Researcher: The site on ribosome hibernation promotion factor is largely helical, with lysines and arginines lying among acidic and hydrophobic residues. How can an antibody cover such a surface while compensating the charges it takes out of water?

The target is: MQIEISTRHGELSAAQQKYLSDKAEKLTKFGRLMAIEIAVAHEKNAWDVEILVSAEHKHDFVAREVGPTPEAATDQCLHKIENQLRRYKEKSQNHKGDVPQGGYPSRSGDQAQPGEPS

The starting antibody Fv is: VH: QVQLQESGAGLVKPSETLSLTCGVAGGSISDYQWSWIRQPPGKGLEWIGEIYPGGSTDYNPSLKSRVTISVDTSKSQFSLKLSSVTAADTAVYYCARIEYGDILGDISVYWGQGTLVTVSS VL: DIQMTQSPSILSASVGDRVTITCRASQSIDNDLAWYQQKPGKAPTLVIYDASNLYSGVPSRFSGTESGTEFTLTISSLQPDDFATYYCQQGYDDTLTFGQGTKLEIK

Co-folded model of the target and the binder:
Amino acid sequence: MQIEISTRHGELSAAQQKYLSDKAEKLTKFGRLMAIEIAVAHEKNAWDVEILVSAEHKHDFVAREVGPTPEAATDQCLHKIENQLRRYKEKSQNHKGDVPQGGYPSRSGDQAQPGEPS
Amino acid sequence: QVQLQESGAGLVKPSETLSLTCGVAGGSISDYQWSWIRQPPGKGLEWIGEIYPGGSTDYNPSLKSRVTISVDTSKSQFSLKLSSVTAADTAVYYCARIEYGDILGDISVYWGQGTLVTVSS
Amino acid sequence: DIQMTQSPSILSASVGDRVTITCRASQSIDNDLAWYQQKPGKAPTLVIYDASNLYSGVPSRFSGTESGTEFTLTISSLQPDDFATYYCQQGYDDTLTFGQGTKLEIK
């Protein structure tokens, strides 16, 4: 997995680049990611940040935010990406045969689960 | 398939540094997060911290001023250093590879067997 | 920091009983909640992940549910092998907090 940071306008300090990459790397808690691309631009006293996350199976997640600092805009983007990743994980679990939620009644018509006996 | 084993001194003097190593067999060390957890005798589990593939770390805020986690990929090992120990740091120390969620829905969790470290004069 | 409060601290029960253990988060953690079982002298073992998903090899008598910030582990018919200490752990933020544990004892 690789993280790439690019800037169109403005400059990021070494500390800012480290902040952005360290924060983005923590998305790997959601599984195996192929790449994280962070595009930064500083225009008219605002920072525009776009983050593209590429996962296995060619699924992409994208967010774009504007903030007073590149760190603030990045934090907002990552929050949106995390929400997308959580929603995608929930859909994938349901697609795998509706993993039981432990409550009653269960989804009795969809008991099969990939990789586990049901 | 993946096997984790803690090693290091079982006895550490107060004010010194606790140092443990976790050997990783049967899997790549470079692609995963690696965790340290401890359990004082008769008490609950306490997460110490973890290290990400790129070397960034997260530490328990109550410990972070004293904790360092690092990886040696050439030896397939990751390590824990806890500085300025007291009797309160006496615990069983576990290394682990814990996945918290996978976008494909499959996760794997591996723990070492644990090693007791006693802080005593 | 996200705090996880388990109850009860100790639960006495008999084989065949239905038991419930609860864990309450100090804030929303979505479904990022795991349940671990630990027997004396052994490392914890995962039982439930993502609040309600059975980990591989875990018997179907174990189940997990969530409602808001409250999470419940249920054992529908307690077996001798189930007497252990149970911990919840949140995975929502980067502090990964455990609950204080619930010891499930034979009555």

Modeller: Every structure and binding effect here is predicted by computation, not measured. H: and L: mark the antibody's heavy and light chains, and target residues have no prefix. Numbering runs sequentially along each chain. Each variant is compared with the template, the best design so far.

Researcher: What does L:D50E do? The aspartate forms a salt bridge with K89 and a hydrogen bond to Q93.

Modeller: Predicted affinity decreases, and the start remains the template. No reliable pose emerges, but since the charge is preserved, the extra length may be at fault.

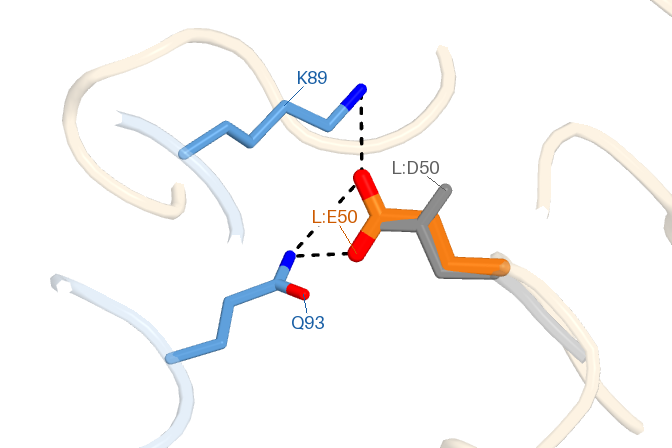
L:D50E beside K89 and Q93, with the old side chain gray, the new one orange and target residues blue. Each close-up shows one of several predicted models, with close polar atoms joined by dashes; the discussion ignores those that don't recur across predictions.

Researcher: And H:I103G? The isoleucine rests against F30 and Y88, while its backbone hydrogen-bonds to S92 and the backbone of F30.

Modeller: That variant is expected to be a weaker binder and is dropped. Its placement is uncertain, though glycine probably sacrifices hydrophobic contact and loosens the loop.

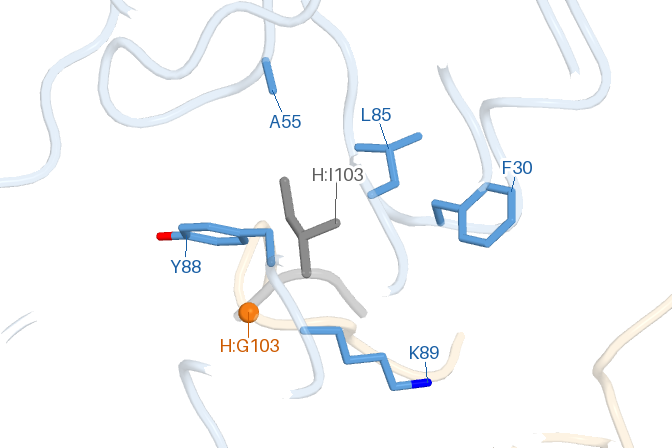
H:I103G with F30, L85, Y88 and K89.

Researcher: What about H:Q33E+H:P53T? The glutamine hydrogen-bonds to the backbone of T28, and the proline grazes E25 and T28.

Modeller: The pair is predicted to diminish binding, so neither is kept. There is no dependable structure to explain why, and the two effects cannot be separated.

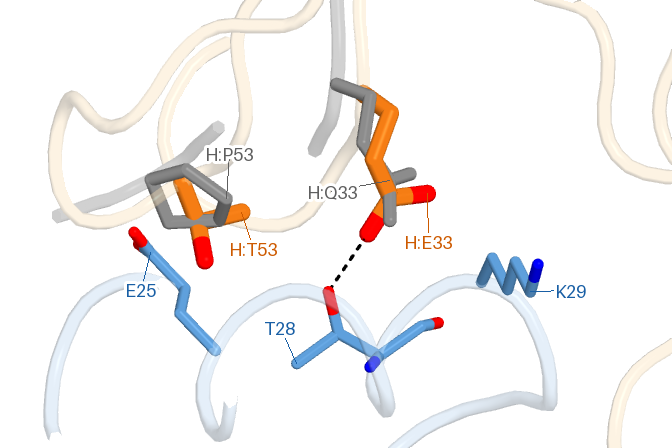
H:Q33E+H:P53T near E25, T28 and K29.

Researcher: In L:D30N+L:D93S, the first aspartate has a salt bridge to R86 and the second only brushes K29. What follows?

Modeller: Predicted affinity is about the same, and the template stands. L:N30 lightly touches R86 and E90, while L:S93 brushes K29. That salt bridge appears dispensable in this combination.

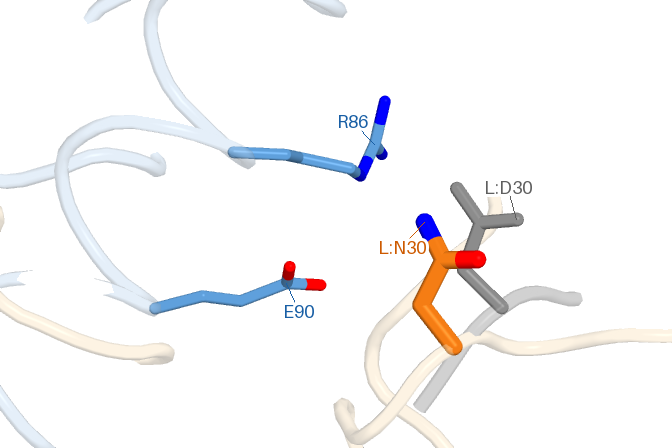
L:D30N beside R86 and E90.

Researcher: How does H:G54L fare? This CDR-H2 glycine contacts E25 through a backbone hydrogen bond.

Modeller: The variant is predicted to bind more tightly and becomes the template. Leucine keeps that bond and lies against M1, I3 and E25, probably burying nonpolar surface that glycine leaves open. Its neighbours also gain contacts with E25, although H:I103 loses its bond to S92.

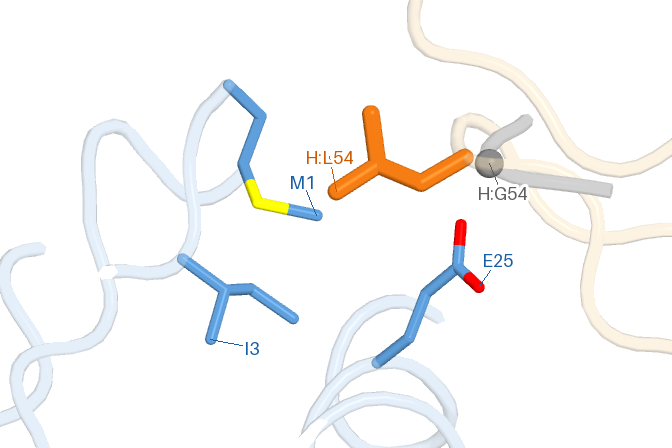
H:G54L with M1, I3 and E25.

Researcher: What of H:Q33H+L:Y49H? The glutamine now hydrogen-bonds to T28 and leans on K29, while the framework tyrosine has no persistent target contact.

Modeller: Predicted affinity increases, and both edits enter the template. H:H33 hydrogen-bonds to T28 and sits against it, whereas L:H49 makes no lasting contact. The ring may suit T28, but some contacts with E25 and E56 disappear, and this variant alone cannot assign the credit.

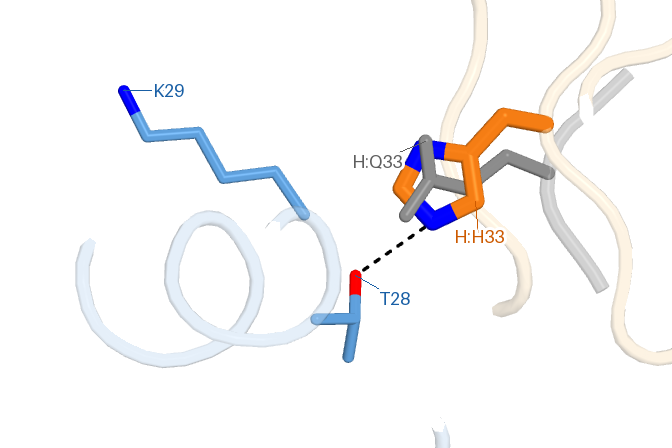
H:Q33H beside T28 and K29.

Researcher: And H:L54Y, replacing the leucine that meets M1, I3 and E25?

Modeller: It is predicted to bind worse, so leucine stays. Tyrosine adds a hydrogen bond to the backbone of M1 but loses I3, and the antibody shifts, breaking the salt bridge between L:D30 and R86. The ring may fit this patch less well than a branched aliphatic group.

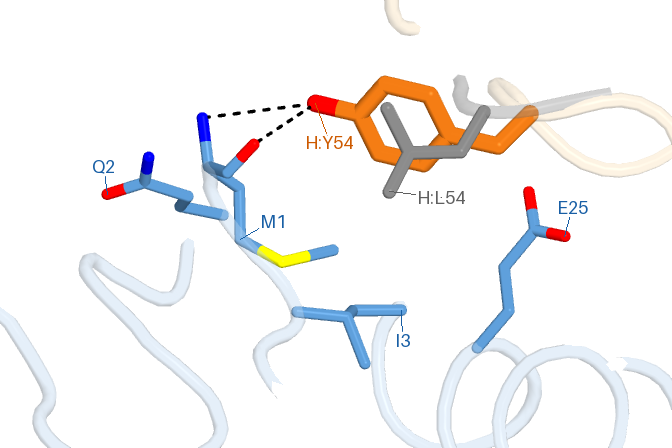
H:L54Y with M1, Q2, I3 and E25.

Researcher: What happens with L:G91Q? The glycine makes only glancing contact with K29.

Modeller: Expected binding hardly changes, and the edit is left out. Glutamine finds no stable partner. As the pose shifts, K29 gains a salt bridge with H:E50 and loses its hydrogen bond to the L:Y92 backbone, perhaps an even trade.

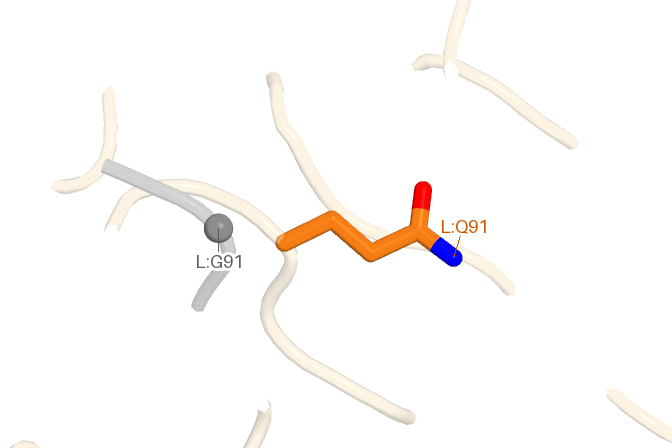
L:G91Q, with no target residue near enough to draw.

Researcher: How about H:Y52G? The tyrosine lies against E25 and K26.

Modeller: This variant is predicted to bind far more weakly and is discarded. Glycine makes no sustained contact, the antibody moves, and H:S56 exchanges its hydrogen bond to E25 for one to K26. The ring probably seats CDR-H2 against the helix.

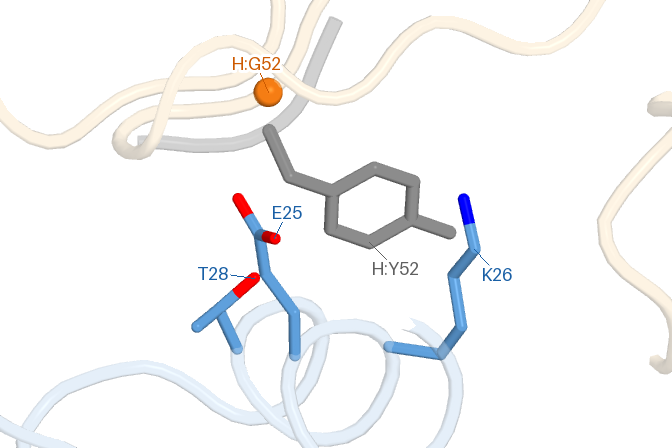
H:Y52G near E25, K26 and T28.

Researcher: And H:Y100F? This tyrosine touches K29 and G31, and its backbone hydrogen-bonds to R32.

Modeller: Predicted affinity stays roughly level, so the template keeps tyrosine. Phenylalanine merely skims K89, while the backbones of H:G55 and H:T57 gain bonds to E25 and K26, which may offset the loss.

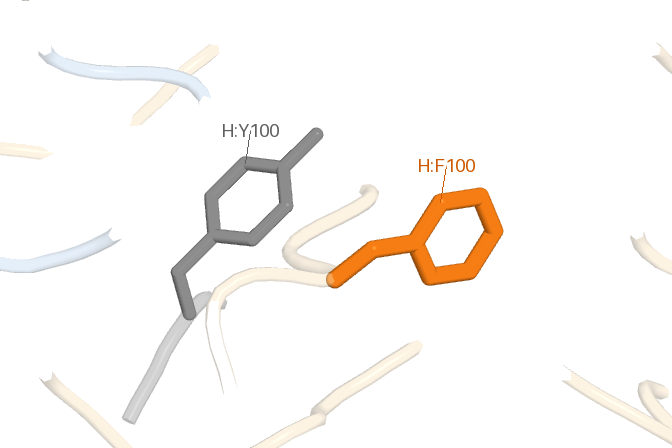
H:Y100F, with the old binder laid onto the new pose and no target residue close enough to draw.

Researcher: What does H:L104F do? In the template, this CDR-H3 leucine contacts Y88 and S92.

Modeller: It is predicted to boost binding and joins the template. Phenylalanine retains Y88 and reaches A55, E56, H57 and H59. Its broad ring plausibly spans the space between the helix and the neighbouring strands, and new contacts elsewhere with E25, G31 and K89 may help.

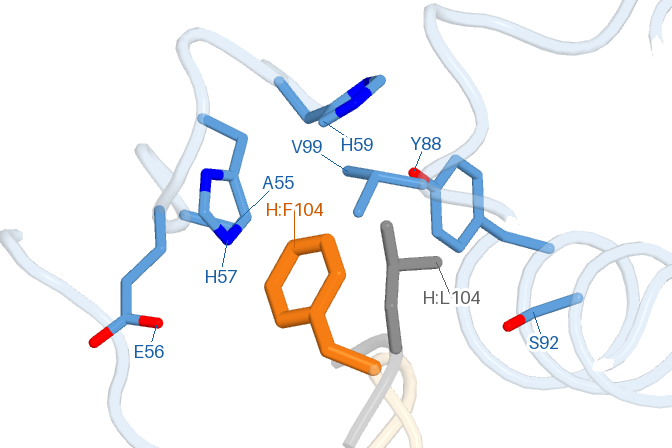
H:L104F among A55, E56, H57, H59, Y88 and S92.

Researcher: What about the reversion L:H49Y? The histidine has no consistent target contact.

Modeller: Binding is predicted to be essentially unchanged, and histidine stays. Tyrosine finds no steady partner either, which suggests that H:Q33H supplies the gain in the earlier pair.

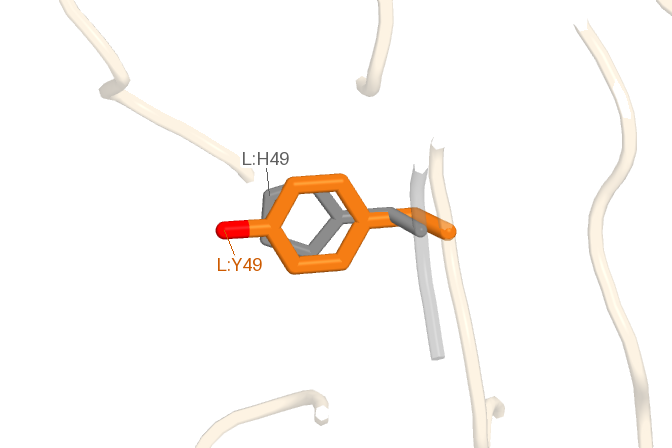
L:H49Y, with no target residue within drawing range.

Researcher: And H:Y52Q, putting glutamine where the ring meets E25 and K26?

Modeller: It is expected to be a much weaker binder, so tyrosine remains. No trustworthy pose is available, but together with the glycine result, this suggests that a flexible polar chain cannot replace the ring's flat surface.

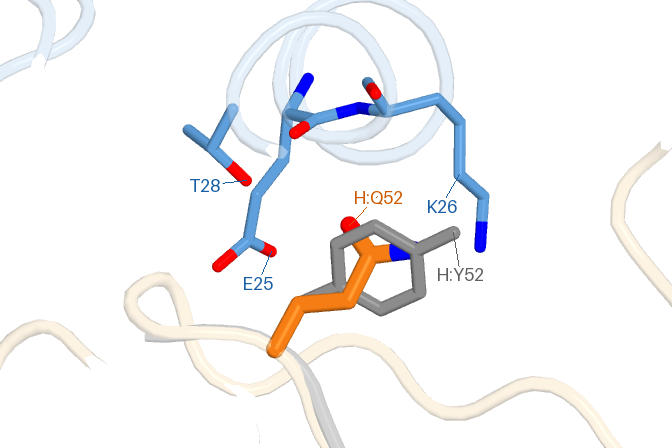
H:Y52Q laid onto the earlier design's pose, beside E25, K26 and T28.

Researcher: How does L:D94F compare? The aspartate now only just reaches K26.

Modeller: Predicted affinity is similar, and the edit is not adopted. Phenylalanine settles against K26, K29, F30 and E82. K29 also gains heavy-chain contacts but loses hydrogen bonds to the backbones of L:G91 and L:Y92, so gains and losses may cancel.

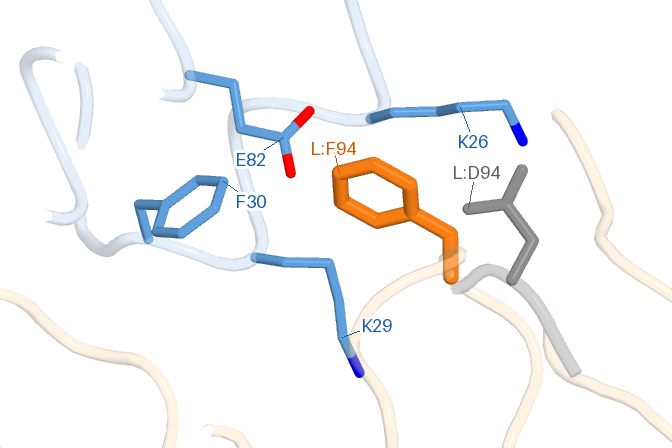
L:D94F with K26, K29, F30 and E82.

Researcher: Which design ranks highest overall?

Modeller: The one carrying H:Q33H+H:G54L+H:L104F+L:Y49H. It is predicted to bind far more tightly than the start, with a confidently modelled interface.

Its sequence is: VH: QVQLQESGAGLVKPSETLSLTCGVAGGSISDYHWSWIRQPPGKGLEWIGEIYPLGSTDYNPSLKSRVTISVDTSKSQFSLKLSSVTAADTAVYYCARIEYGDIFGDISVYWGQGTLVTVSS VL: DIQMTQSPSILSASVGDRVTITCRASQSIDNDLAWYQQKPGKAPTLVIHDASNLYSGVPSRFSGTESGTEFTLTISSLQPDDFATYYCQQGYDDTLTFGQGTKLEIK

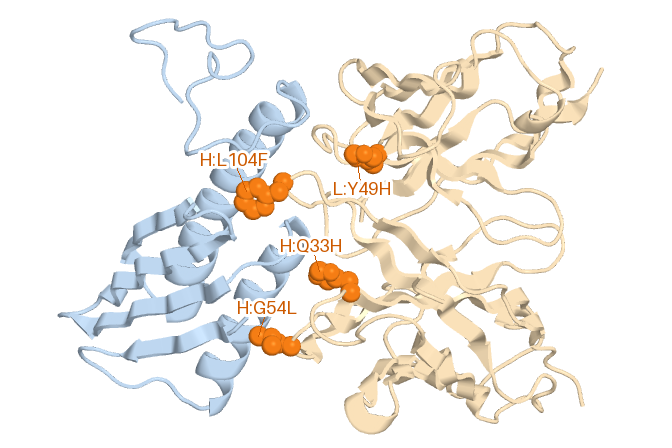
The final complex, with the target pale blue, the binder pale orange and side chains that differ from the start as orange spheres.

Researcher: What does this target want from a binder?

Modeller: The predictions favor well-fitted hydrophobic groups on the heavy chain: tyrosine at H:52 against E25 and K26, leucine at H:54 by M1 and I3, isoleucine at H:103 against F30 and Y88, and phenylalanine at H:104 by H57, H59 and Y88. Among polar contacts, they favor histidine at H:33 for T28 and the short aspartate at L:50 for K89 and Q93. L:D32 also pairs with R86, though no variant tests it.

They argue most strongly against losing the ring at H:52, and also against glycine at H:103, tyrosine at H:54 and glutamate at L:50. Extra bulk at L:91 or L:94 brings no predicted benefit, possibly because it costs existing hydrogen bonds to K29.